Comparing nanobody variants against dihydrodipicolinate reductase

The target was dihydrodipicolinate reductase from Aliiroseovarius: MRLVTTTALLGLLSSTAFAADWNTRPDDQLLSRADLEQQLVGQTLTFFDDGQSVYSENGEYAYTYGGGGTWLGHYELKDDSSVCVTFVTGVRRCDLIVEANDRLVVITEDGLRFPIR

The starting nanobody, numbered sequentially along its chain, was: EVQLVESGGGLVQPGGSLTLSCAASGSISSFLVMAWYRQAPGKKRELVAGIYSYGSTQYMDSVKGRFTISRDNAKNSVYLQMNSLRAEDTAVYYCAAISRGEPFGTYWGQGTLVTVSS

Predicted complex (target, then binder):
């Protein structure tokens, strides 16, 4: 005579979802929403091709190519270090913003990394 | 408008080499990144290599030291030199031209098949 064996699976882990599979590296530091706001809002972010992102305090986003031409939209900062832009055309794009080697890096959904100068 | 056409795919033995070429019908110098992606059957498309307009490159970890991306602005072309090929490199390879802003997202070529098999 021996005891009944009961397998109980305790699912205590409540995972707040991973929104996307970003091409991060081990040394990338994710930013809180507050840190995103501090680093992005009111700043001009210049890429190495002289393109510029501007995140205005009123929620407007502007991208200007280094050779000219400006594209407008609005942005939303996320709790997961990402920022999403909806352009006036209706196109939506999300990027992850990380800090690496004292530099901001923009990571696209396609896996490309764009360091900020 | 940019159109991208890949060539150079084929069947190759493990340990062999191939050079992929991407010819553009428009100027590639206006894009921040030219890149090669690949997609194997039943898998998600993945970045293989990218080359920035200012000359910097990035590679996926599994191809570092084996693959080299390059560009020739005079020929309006991008290349992927693939050495020490492995069976897991078998995929359709796509050339891409990527901008950072709107309205330009990513332009894709039609793809070229690379099969690594003995």
């Amino acid at each position: 005579m021996r005891l009944v064996t009961t397998t109980a699976l305790l699912g205590l882990l409540s995972s707040t979802a991973f929104a996307a599979d970003w091409n991060t590296r081990p040394d990338d530091q994710l930013l809180s929403r507050a840190d995103l706001e501090q680093q992005l809002v009111g700043q001009t972010l210049t890429f190495f091709d002289d393109g510029q992102s501007v995140y205005s305090e009123n929620g407007e986003y502007a991208y200007t190519y280094g050779g000219g031409g400006t594209w407008l939209g609005h942005y939303e900062l996320k709790d997961d270090s990402s920022v999403c832009v909806t352009f006036v055309t209706g196109v939506r794009r999300c990027d992850l913003i990380v800090e690496a080697n004292d530099r901001l890096v923009v990571i696209t959904e396609d896996g490309l990394r764009f360091p900020i100068r | 408008e940019v159109q991208l056409v890949e060539s150079g795919g084929g069947l190759v033995q493990p340990g062999g080499s191939l050079t992929l070429s991407c010819a553009a019908s428009g100027s590639i110098s206006s894009f921040l990144v030219m890149a090669w992606y690949r997609q194997a059957p039943g898998k998600k498309r993945e970045l293989v290599a990218g080359i920035y307009s200012y000359g910097s490159t990035q590679y996926m970890d599994s191809v570092k030291g084996r693959f080299t991306i390059s560009r020739d602005n005079a020929k309006n072309s991008v290349y992927l030199q693939m050495n020490s090929l492995r069976a897991e490199d078998t995929a359709v390879y796509y050339c891409a031209a990527i901008s950072r802003g709107e309205p330009f997202g990513t332009y894709w070529g039609q793809g070229t098949l690379v099969t690594v098999s003995s």

All structures and outcomes described here were predicted by computation, and none was measured in a laboratory.

The first mutant was Q58W/E102T. The binder's Q58, in CDR2, grazed target N23, R25 and G111 to R113, while E102, in CDR3, rested on target W71 and hydrogen-bonded to T89. The pair ranked lower than the start, which remained the running best. No reliable pose emerged, and neither substitution could be blamed individually.

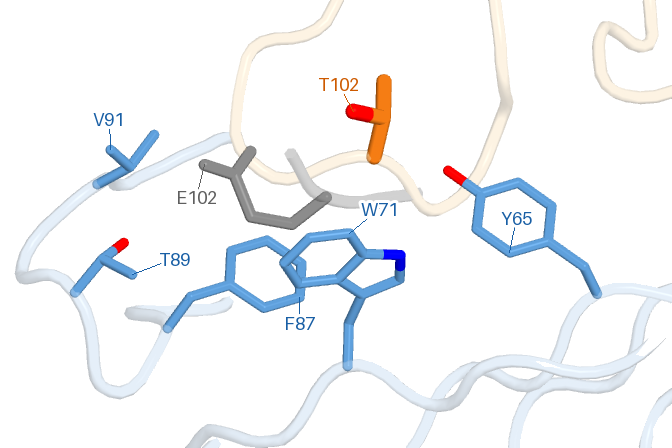
E102T is shown with the old side chain in gray, the new one in orange, and target residues including W71 and T89 in blue. Dashes in these pictures mark polar contacts in a single prediction; the discussion ignores those that don't recur across predictions.

G101E replaced a CDR3 glycine whose backbone hydrogen-bonded to target Y65. This mutant came out far ahead in the prediction and became the running best. The binder shifted its pose, with the glutamate only brushing target Y65 and W71. Such light contacts did not explain the gain, which may have come from the altered seating.

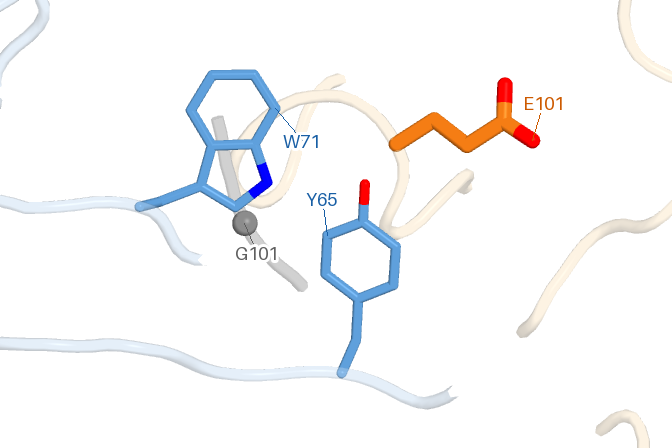
G101E is shown near target Y65 and W71, with the old binder laid onto the new pose.

Q58T/F104Y changed the lightly engaged Q58 and the CDR3 phenylalanine lying against target R93. Predicted affinity was higher, and both substitutions were carried forward. T58 hydrogen-bonded to target R25, Y104 touched target T108 and F114 as well as R93, and binder Y52 gained packing against target R113. Either substitution could have helped by broadening the interface.

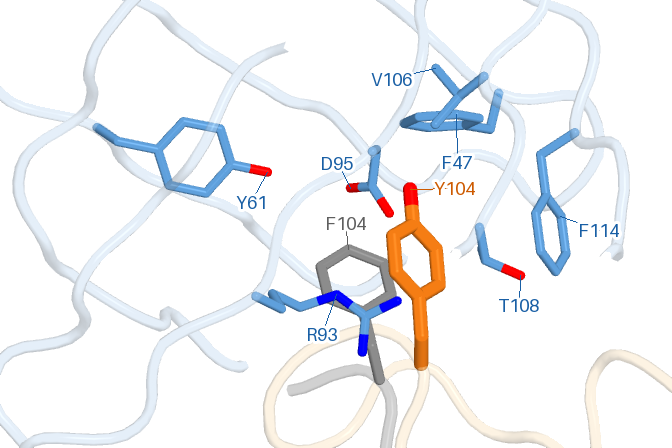
F104Y is shown among target residues including Y61, R93, T108 and F114.

V33F/R100A altered a CDR1 valine nestled against target L112 and F114, and a CDR3 arginine that formed a salt bridge with target D49 and leaned on Y65. It ranked far below the running best and could not be placed with confidence. Crowding by the larger ring, loss of the charge pair, or both may have been responsible.

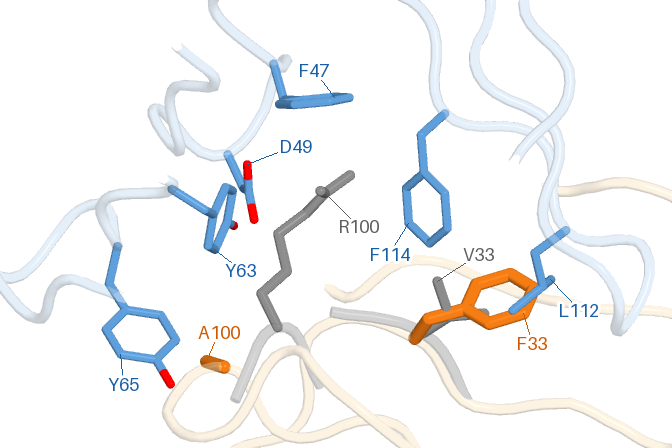
V33F/R100A is laid onto the earlier pose, near target D49, Y65, L112 and F114.

E102P put proline in place of a glutamate that now rested only on target W71. The mutant came out behind in the prediction and was set aside. P102 reached target F87 as well as W71, and binder K44 met target D21, so the contacts offered no clear reason for the decline.

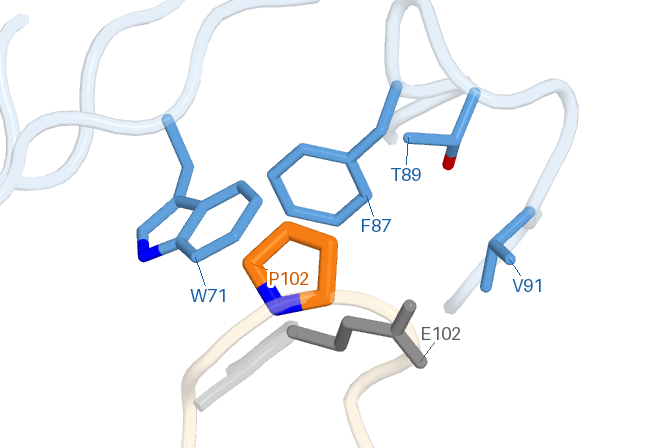
E102P is shown beside target W71, F87, T89 and V91.

T58Q restored glutamine where threonine had hydrogen-bonded to target R25. Predicted affinity was essentially unchanged, and the running best kept T58. The glutamine bonded to the backbone of target G111 and R113 and lay against R113. Elsewhere, binder Y104 gained contacts with target Y61 and F87, while binder R100 left target Y65. These exchanges may have roughly cancelled.

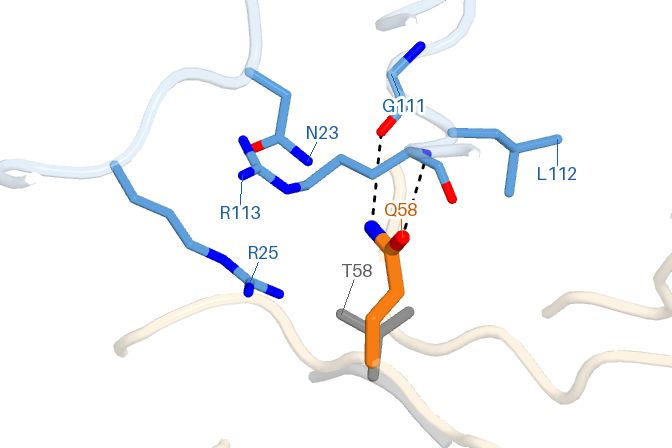
T58Q is shown near target R25, G111 and R113.

E102P/Y104F replaced the glutamate on target W71 and the tyrosine against target R93, T108 and F114. The pair ranked higher and became the running best. P102 fitted against target Y63, W71 and F87, and F104 against target Y63 and R93. Because proline had fallen behind alongside Y104, phenylalanine was evidently the better partner for it, perhaps letting both nonpolar rings settle around target Y63. Y104F was not tried without the proline.

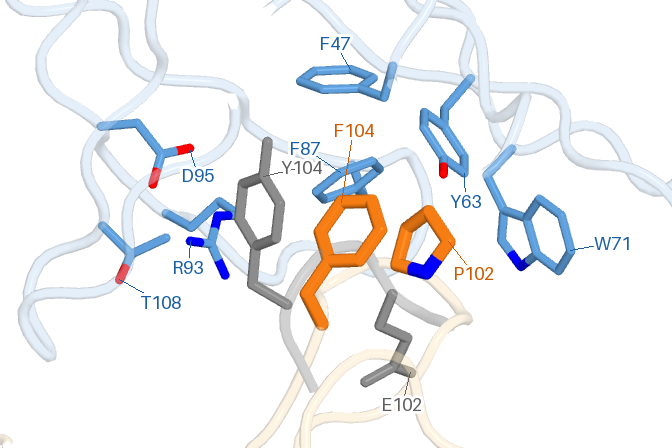
E102P/Y104F is shown with target Y63, W71, F87 and R93.

Y54R/F104W changed a CDR2 tyrosine lying on target F48 and D49, along with the phenylalanine against target Y63 and R93. Predicted affinity was much lower, and the pose was uncertain. Arginine may have suited the first site poorly, or tryptophan may have been too bulky for the second.

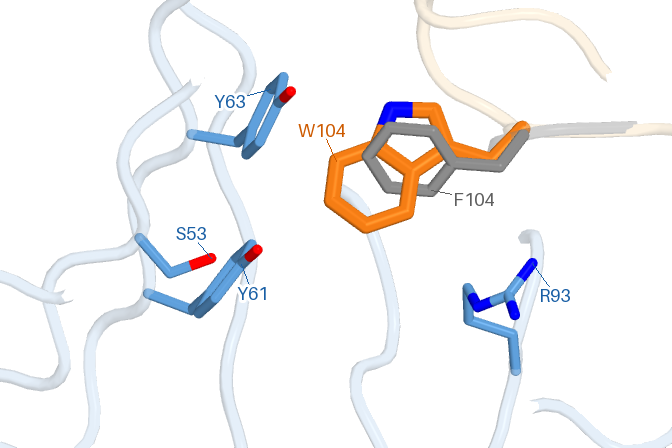
F104W is laid onto the earlier pose, near target Y61, Y63 and R93.

T58Q was then made in the current running best, where threonine only skimmed target R25. The two designs ranked about level, so T58 stayed. Glutamine again hydrogen-bonded to the backbone of target R113, but such a bond may bring little net benefit when it merely replaces one to water.

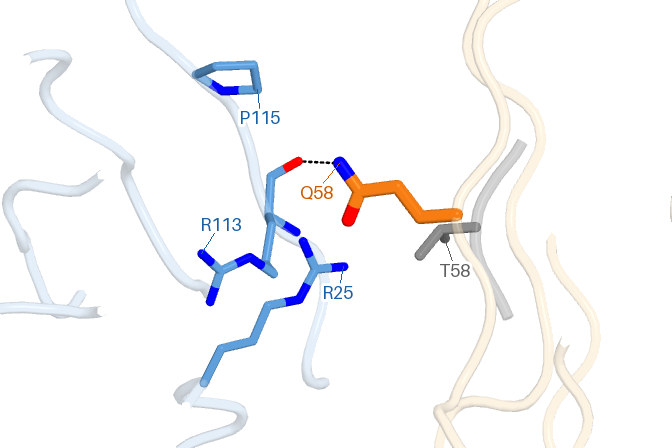
T58Q is shown beside target R25, R113 and P115.

R100K/E101L exchanged the arginine paired with target D49 and the glutamate that by now sat against target Y65 and W71. It fell far behind in the prediction, without a dependable pose. Lysine kept the positive charge but lacked arginine's forked hydrogen-bonding group, while leucine removed a negative charge. Either difference could have mattered.

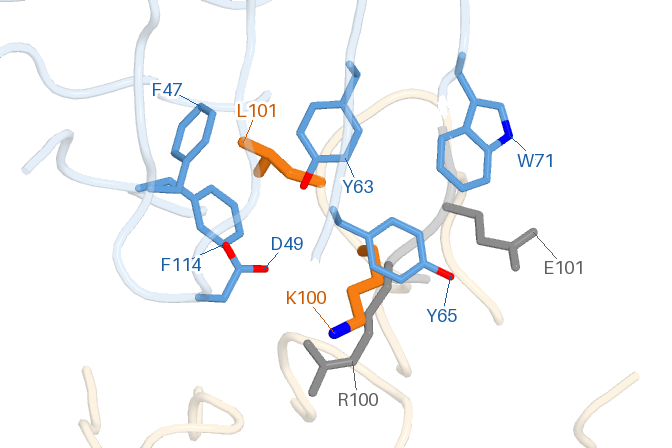
R100K/E101L is laid onto the earlier pose, near target D49, Y65 and W71.

V33M/E101L replaced the same glutamate together with the valine on target L112 and F114. This mutant also ranked far lower and gave no trustworthy structure of the complex. Suspicion fell on the shared leucine, although the longer methionine might have fitted poorly too.

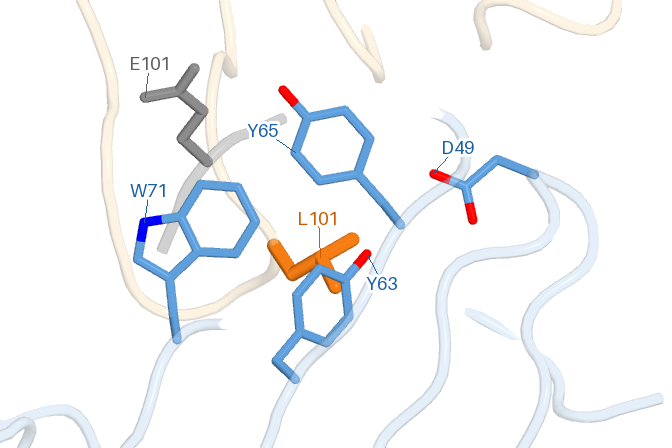
E101L is laid onto the earlier pose, with target Y63, Y65 and W71 nearby.

Y54F removed just the hydroxyl from the tyrosine on target F48 and D49. Predicted affinity dropped sharply. Phenylalanine touched the same target residues, so the contacts did not account for the loss. The hydroxyl may have suited the polar surroundings of target D49.

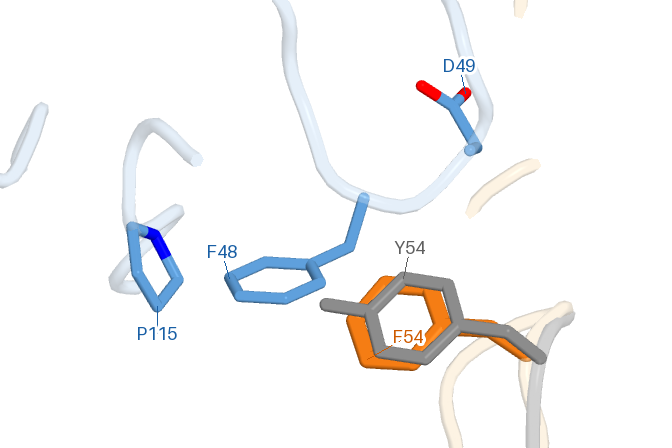
Y54F is shown against target F48, D49 and P115.

E101D/P102L shortened the acidic side chain on target Y65 and W71 and replaced the proline against target Y63, W71 and F87. It ranked far below the running best. D101 scarcely reached its target neighbours, and L102 retained only target W71. Binder P103 moved from target V91 to W71, and binder T58 regained its bond to target R25. Shorter reach, a looser loop, or both probably spoiled the fit to the aromatic patch.

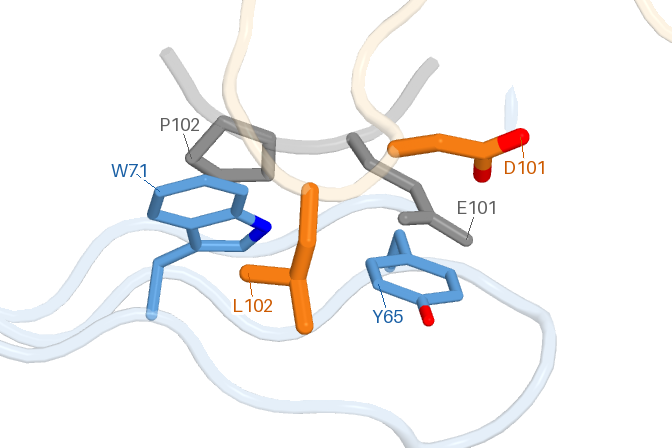
E101D/P102L is shown near target Y65 and W71, with the old binder laid onto the new pose.

R100M/F104L substituted the arginine bridging to target D49 and the ring resting on target Y63 and R93. The prediction put it far behind and left its placement unresolved. The salt bridge and the aromatic face were both plausible losses, but their effects could not be separated.

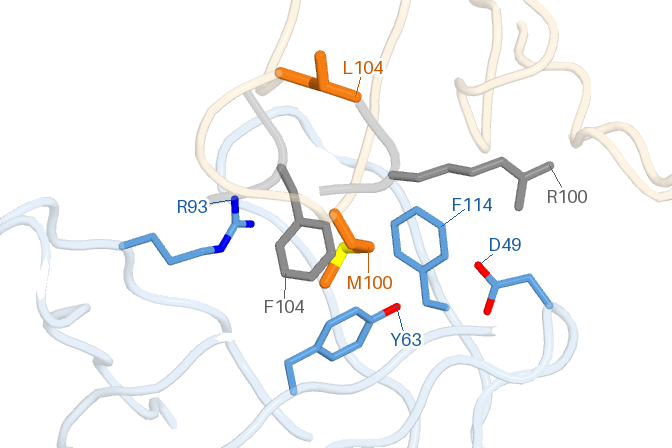
R100M/F104L is laid onto the earlier pose, near target D49, Y63 and R93.

Y54I placed a branched aliphatic residue where tyrosine met target F48 and D49. It ranked lower than the running best. Isoleucine kept both neighbours, although binder L32 lost touch with target D49. The missing hydroxyl may again have mattered, but why isoleucine cost less than phenylalanine was unclear.

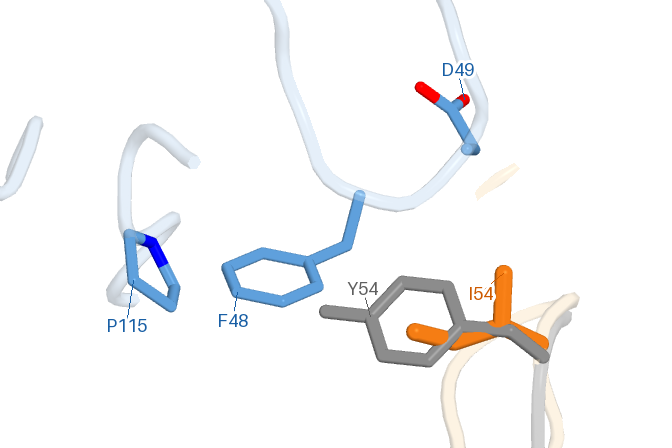
Y54I is shown beside target F48, D49 and P115.

L32Y/Y54M changed the CDR1 leucine touching target D49 and F114, and the tyrosine on target F48 and D49. Predicted affinity was far lower, with no convincing pose. Losing Y54 had already proved costly, and extra bulk at binder position 32 may have added to the penalty.

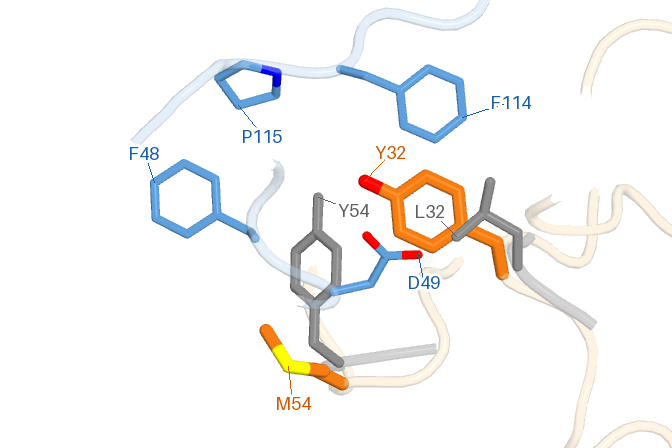
L32Y/Y54M is laid onto the earlier pose, near target F48, D49 and F114.

E101L was made alone, replacing the glutamate against target Y65 and W71. It came out far behind in the prediction and could not be reliably positioned. This substitution was therefore sufficient for a large loss, leaving the effects of its earlier partners, R100K and V33M, unknown. Despite the aromatic neighbours, the site seemed to prefer glutamate's combination of length and a charged tip.

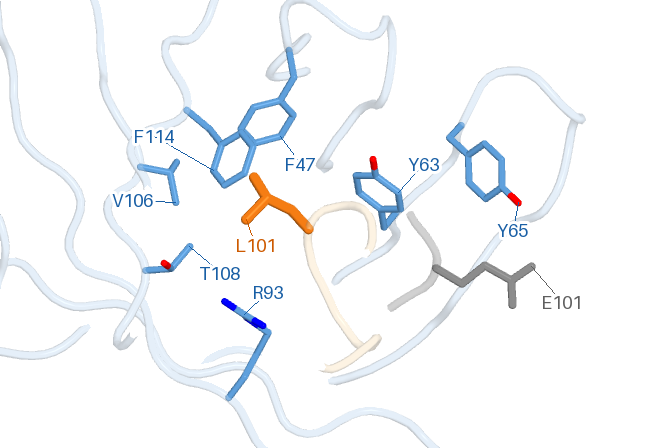
E101L is laid onto the earlier pose, with target residues including Y63, Y65 and R93.

The best design overall carried Q58T/G101E/E102P and ranked far higher than the start: EVQLVESGGGLVQPGGSLTLSCAASGSISSFLVMAWYRQAPGKKRELVAGIYSYGSTTYMDSVKGRFTISRDNAKNSVYLQMNSLRAEDTAVYYCAAISREPPFGTYWGQGTLVTVSS

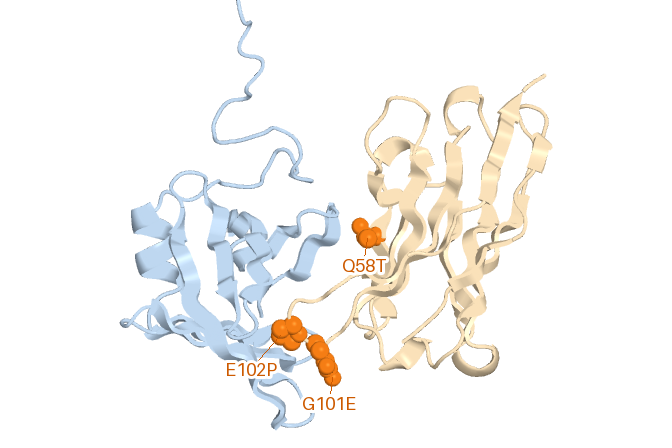
The final complex is shown with the target in pale blue, the binder in pale orange, and side chains that differ from the start as orange spheres.

In this confidently modelled interface, the predictions favored a binder that covered target L112 and F114 with aliphatic side chains, supplied by L32, V33, L47 and I98. Around them, binder Y52 lay on target F114 and bonded to the R113 backbone, binder Y37 and T106 hydrogen-bonded to target D110, and binder K44 and R100 formed salt bridges with target D21 and D49, respectively. None of these binder positions was varied alone, so their roles rested mainly on the modelled structure.

The clearest predicted preferences were for tyrosine at binder position 54 and glutamate at 101. Proline at 102 was favored when paired with phenylalanine at 104, the two covering target Y63, W71, F87 and R93, while position 58 accepted threonine or glutamine about equally. The predictions disfavored nonpolar replacements for Y54 and leucine at 101, as well as double substitutions that enlarged L32 or V33, replaced R100, introduced tryptophan at 58 or 104, or shortened E101 while removing P102.